The starting design was a 64-residue helical minibinder that lay against the flagellar assembly factor FliW of Nitrosomonadales, mainly through its second and fourth helices and adjoining loops. All structures and binding outcomes described here were predicted by computation, and none was measured in an assay.

Target sequence: MKLTLPRFGSQEVSFSQDSIIEFPNGLPGFEDCKRFKLLHRDDGHEPRVFWLQSIDEPEVVFSITDPSQLKLAYNVTLSDDEASTLHVGENDDICLAVMLSHPLEESGEVAMDKIAALTRSPIAINITKRRAIQKSLVNPELTIHG

Starting binder sequence: MTEENRKLFEEIMEEGLDYSSVLLKFLVASDEFKSKEELEEFYEDLPEEGQEAFYDVMYDIFLQ

At the binder's C-terminal end, Y59, D60 and L63 gathered around target W51, I61 hydrogen-bonded through its backbone to target S63 and S101, and F62 rested on target S101, V110 and I115. Binder E15, D18, D31 and D60 formed salt bridges with target K71, R48, K114 and R41, respectively. Binder S21 also hydrogen-bonded to R48, while V28 lay against target L70, and L39 and M58 against target M112. Each mutant below carried one binder substitution and was compared with the current lead, initially this design.

The predicted outcome of E15R for engagement of the target was a loss. E15, in the first helix, had paired with target K71, and the mutant could not be placed on the target with confidence. Reversing the charge probably turned an attraction to this lysine into a repulsion.

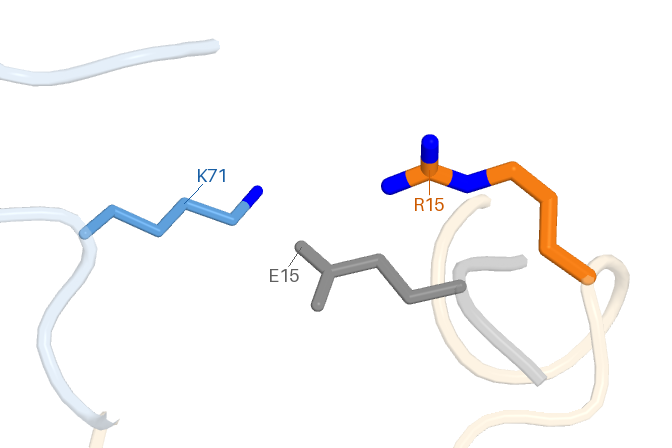
E15R overlaid on the earlier pose beside target K71, with the old side chain in gray, the new one in orange and target residues in blue. These views use one predicted model apiece and draw its polar contacts as dashes; the text goes by what most predictions agree on, which may be fewer bonds.

With D18Q, modelled binding weakened, and no reliable pose emerged. D18, in the loop before the second helix, had formed a salt bridge with target R48. Glutamine can still hydrogen-bond but is neutral, which suggested that the negative charge mattered.

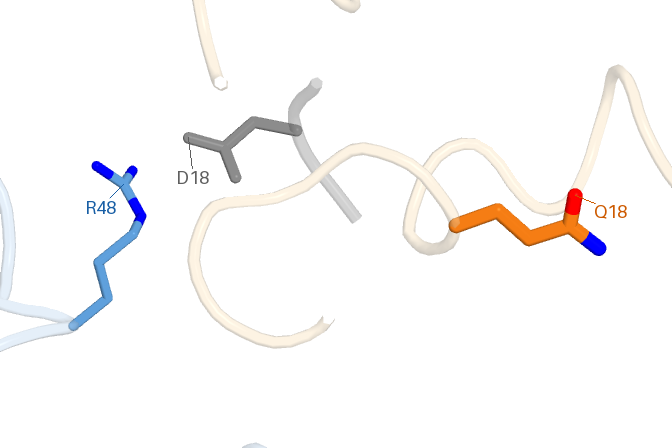
D18Q overlaid on the earlier pose beside target R48.

F62W was expected to weaken binding. The phenylalanine in the fourth helix had fitted against target S101, V110 and I115, whereas the mutant's position was uncertain. The larger indole ring may have been too bulky for that space.

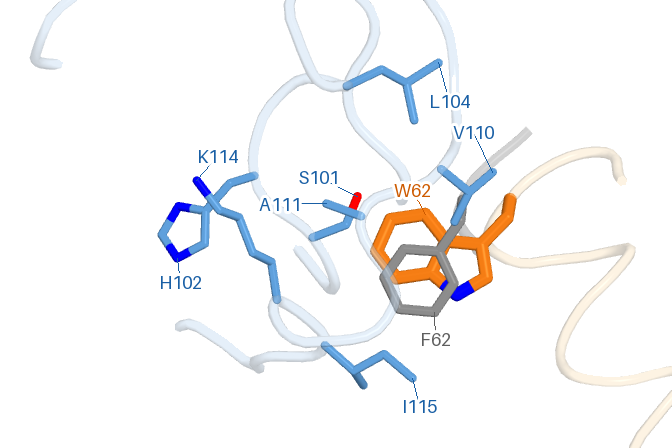
F62W with nearby target residues, including S101, V110 and I115.

Upon L27A, the complex was predicted to form less readily, with no dependable pose. L27, in the second helix, had only grazed target I115, so that contact hardly explained the loss. Leucine's bulk may also have supported the binder's own helix packing.

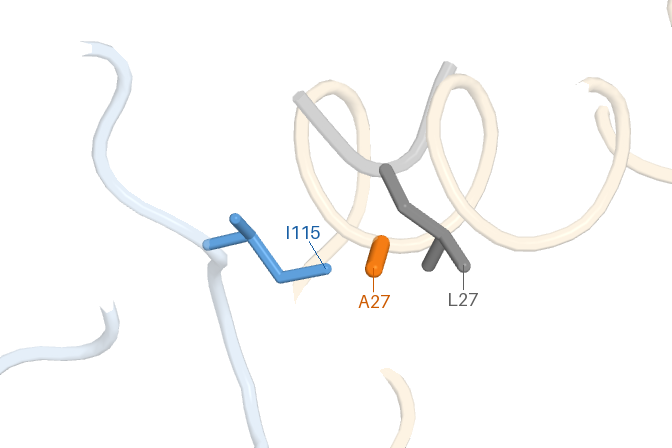
L27A beside target I115.

For D31N, the computed outcome was essentially no change. The loop aspartate had formed a salt bridge with target K114, while asparagine merely brushed target M112. The pose shifted, and the binder lost the hydrogen bond from S21 to R48 and the packing of M58 on M112 and F62 on V110. The salt bridge thus appeared dispensable, but the current lead was retained.

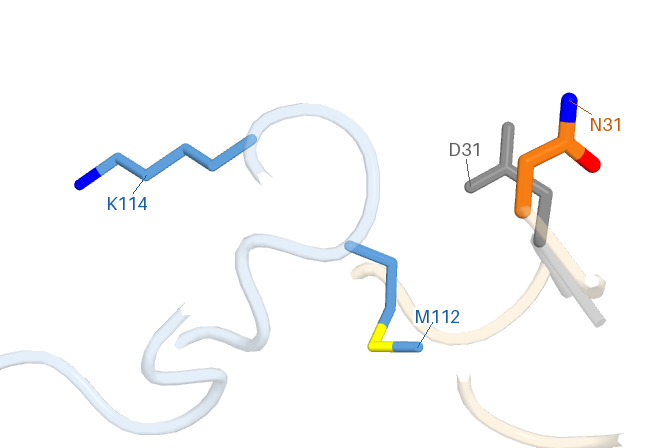
D31N with target M112 and K114.

With L24Y, predicted binding weakened. L24, in the second helix, had been in light contact with target R48, V49, T65 and L100, and the mutant had no well-defined placement. A rigid ring with a polar hydroxyl may not have fitted where the leucine did.

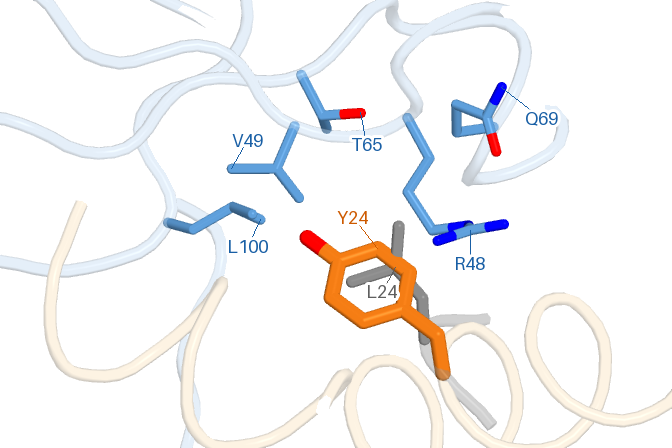
L24Y overlaid on the earlier pose among target R48, V49, T65, Q69 and L100.

L39Y was expected to leave binding about as it was, and it was not adopted. This third-helix position exchanged packing on target M112 for packing on I115, while binder I61 and F62 lost their contacts with target S101. The new contact may simply have offset those lost.

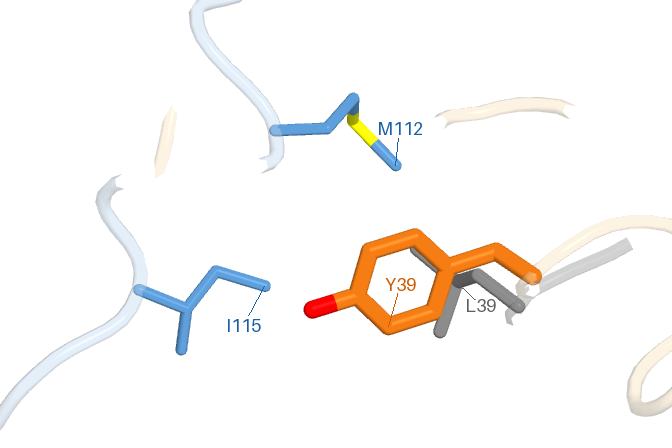
L39Y with target M112 and I115.

Upon S20A, the modelled complex formed about as readily. Serine in the second helix had scarcely reached target R48, whereas alanine packed against it. However, binder D18 and S21 lost their polar bonds to that arginine, and M58 left target M112. With no net benefit, the serine was kept.

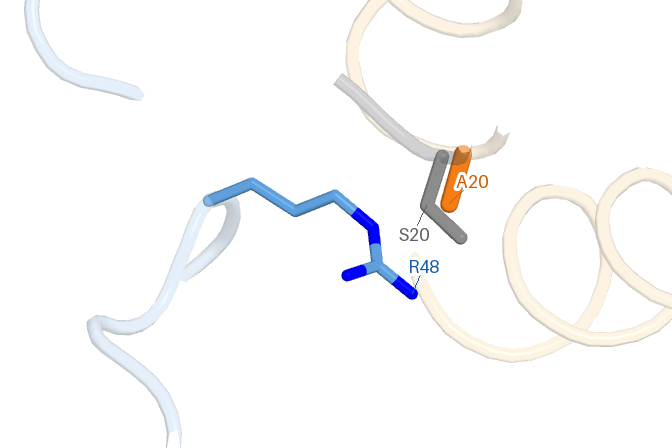
S20A beside target R48.

The predicted outcome of A29L was an improvement, and this mutant became the current lead. Alanine in the second helix had made no consistent contact, but leucine reached target L72, L142 and I144, probably helping by covering these hydrophobic strand residues. Binder L17 now packed on target K71, E15 made a backbone hydrogen bond with K71, and K25 bonded to the backbone of L70. In exchange, binder V28, Y59 and F62 lost their packing on target L70, W51 and V110, respectively.

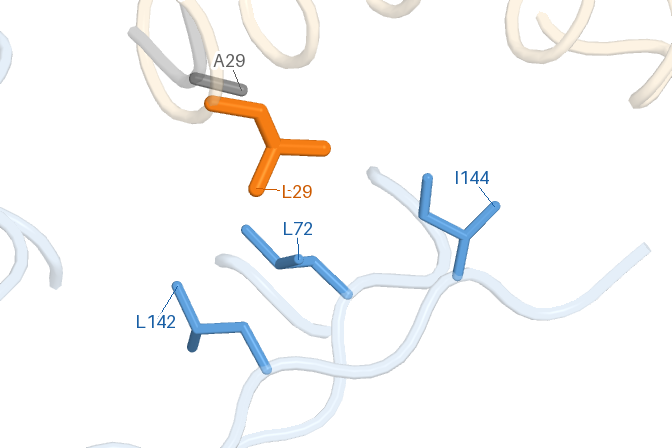
A29L with target L72, L142 and I144, the old binder overlaid on the new pose.

With L27M, computed binding held roughly steady, and the current lead stood. Methionine packed on target M112 in place of leucine's faint contact with I115. Together with L27A, this suggested that the position needed a sizeable nonpolar side chain more than a particular partner.

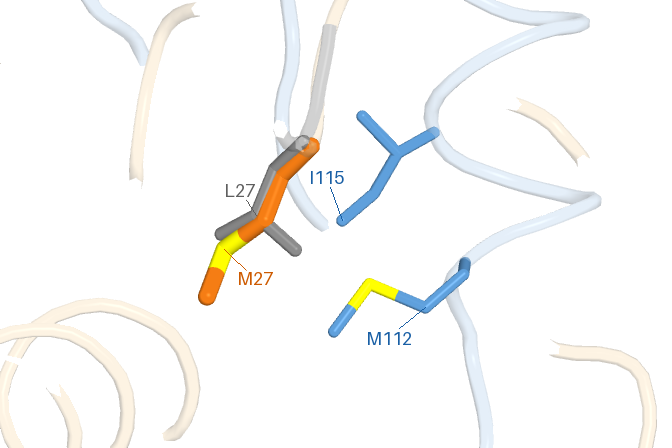
L27M with target M112 and I115.

V28P was expected to weaken binding sharply. In the current lead, V28 lay against target L72 and T119, but the mutant yielded no trustworthy pose. Proline lacks the amide hydrogen that a helix uses for its backbone bonds, and it probably distorted the second helix where it met the target.

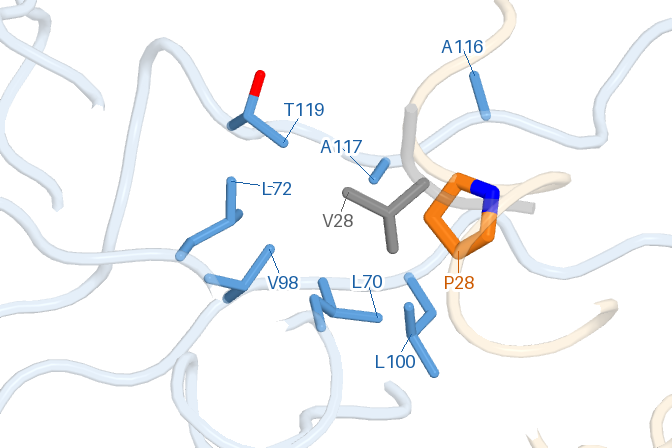
V28P with nearby target residues, including L72, V98, L100 and T119.

Upon L17E, the complex was predicted to form less readily, although this loop residue traded its packing on target K71 for a salt bridge with it. Binder E15 and K25 lost their hydrogen bonds to K71 and L70, and L24 lost its packing on target R48. V28 regained L70, but K25 now lay against the like-charged K71. The new ion pair apparently did not repay these disruptions.

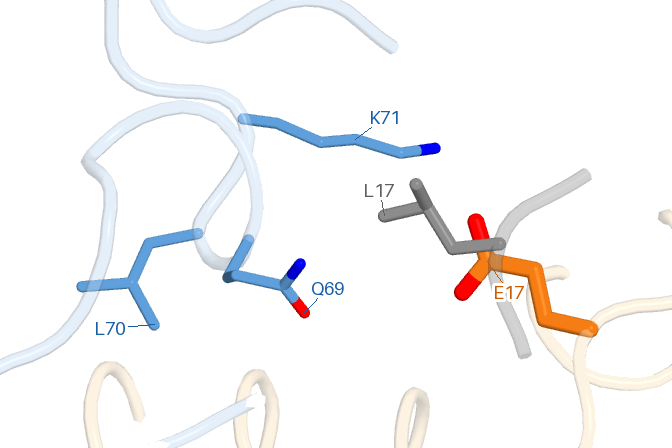
L17E with target Q69, L70 and K71.

The modelled outcome of L63I was little or no change, so leucine was retained. Both isomers packed on target R7, F8, W51 and V61 from the binder's tail, suggesting that this patch accepted either shape. Elsewhere, binder L29 lost contact with target L142 and I144, and L39 with M112, at no evident net cost.

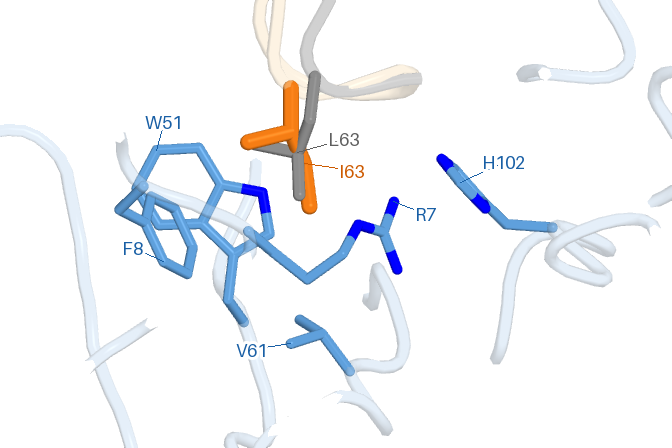
L63I with target R7, F8, W51, V61 and H102.

With D18L, predicted binding weakened greatly, and the mutant could not be positioned reliably. Leucine offered target R48 neither the aspartate's charge nor a side-chain hydrogen bond. As with D18Q, the result pointed to a need for an acidic residue here.

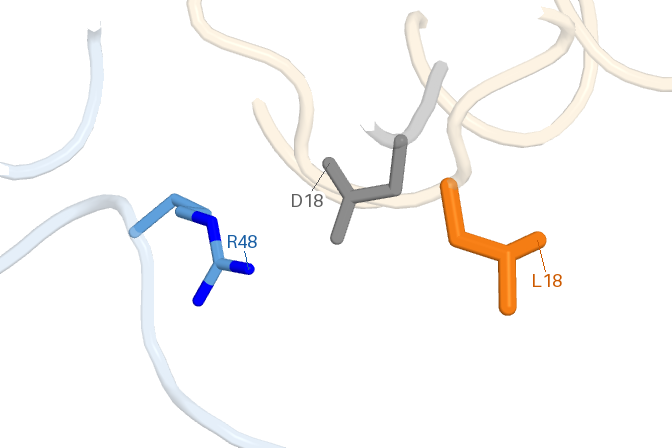
D18L overlaid on the earlier pose beside target R48.

V28I was expected to improve binding, and it was carried forward in the current lead. Isoleucine kept valine's contacts with target L72 and T119 and extended to V98 and L100. Its extra carbon probably filled this hydrophobic surface more completely.

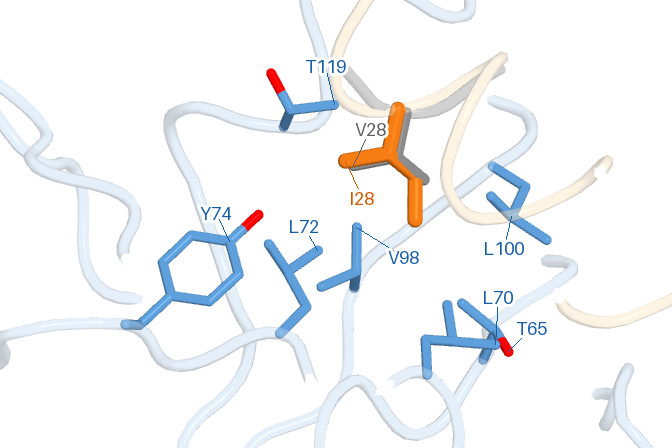
V28I with nearby target residues, including L72, V98, L100 and T119.

Upon I28L, the computed complex formed about as readily, and isoleucine stayed. Leucine no longer touched target L72 but still packed on V98, L100 and T119. Reaching V98 and L100 therefore seemed more important than where the side chain branched.

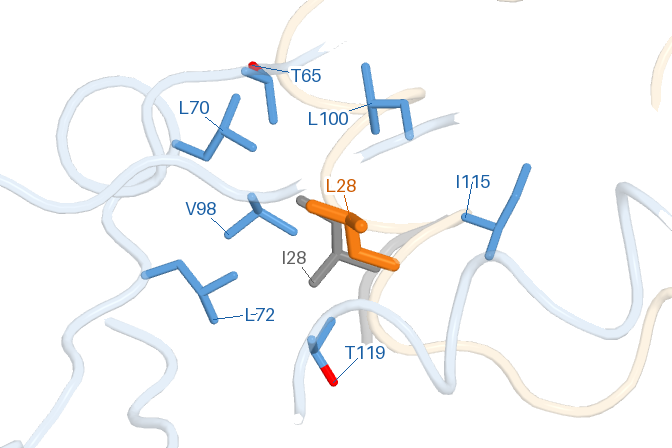
I28L with nearby target residues, including L72, V98, L100 and T119.

The predicted outcome of F33P was a large improvement, and the mutant became the current lead. Phenylalanine, in the loop after the second helix, had made only marginal contact with target M112, whereas proline nestled against P103, K114 and A116. Binder I28 gained a backbone hydrogen bond to target T119, D31 packed on T119, and M58 packed on I115. Here, outside a helix, proline's compact ring may have stiffened the loop in a shape that suited the target.

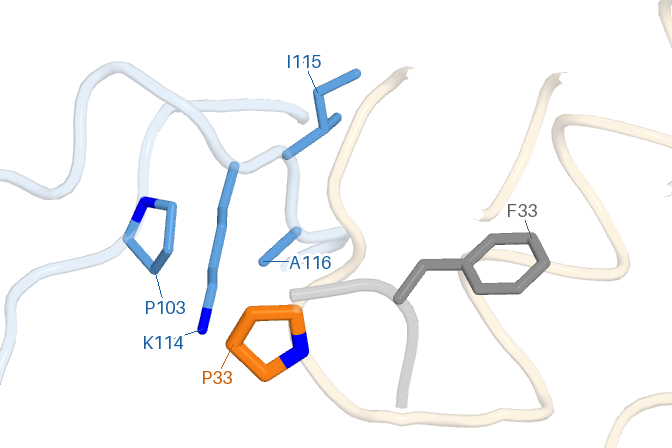
F33P with target P103, K114, I115 and A116, the old binder overlaid on the new pose.

With K25Q, modelled binding weakened greatly, and the substitution was discarded. Lysine in the second helix had hydrogen-bonded to the backbone of target L70 and K71 and packed on L70 and L72. Glutamine kept only the bond to L70 and the packing on L72. Binder I28 also lost its contact with target A117 and its hydrogen bond to T119, and D31 came away from T119. Lysine's reach and charged tip probably helped hold the whole helix in place.

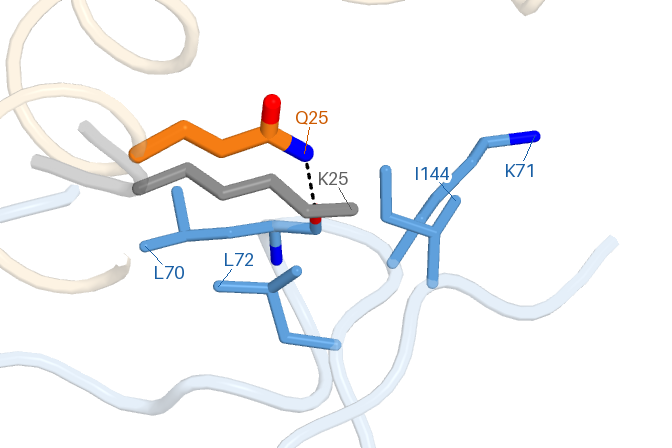
K25Q with target L70, K71, L72 and I144.

The best design overall combined A29L, V28I and F33P. It was predicted to bind far better than the starting design, with a confidently modelled interface.

Final binder sequence: MTEENRKLFEEIMEEGLDYSSVLLKFLILSDEPKSKEELEEFYEDLPEEGQEAFYDVMYDIFLQ

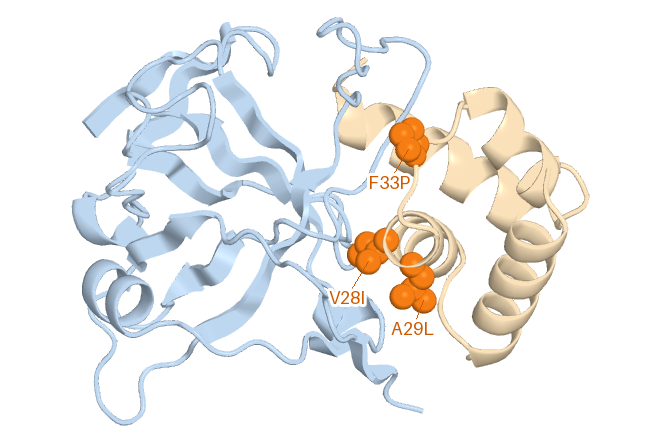
The final complex, with the target in pale blue, the binder in pale orange and the side chains that differ from the start as orange spheres.

Overall, the predictions favored aliphatic side chains on the binder's second helix: isoleucine or leucine at 28 over the target surface formed by L72, V98, L100 and T119, leucine at 29 against L72 and L142, leucine at 24, and leucine or methionine at 27. They favored proline at loop position 33 against target P103, K114 and A116, phenylalanine at 62 beside S101 and I115, and leucine or isoleucine at 63 by R7, F8 and W51. Around target L70 and K71, the preferred binder residues were E15, a nonpolar L17 and a K25 able to reach the target backbone. Target R48 called for aspartate at 18, and the untested D60 also held a salt bridge to target R41 in the final design. The predictions disfavored neutralizing D18, reversing the charge at 15, making 17 acidic, replacing K25 with glutamine, trimming 27 to alanine, placing larger rings at 24 or 62, and putting proline within the helix at 28.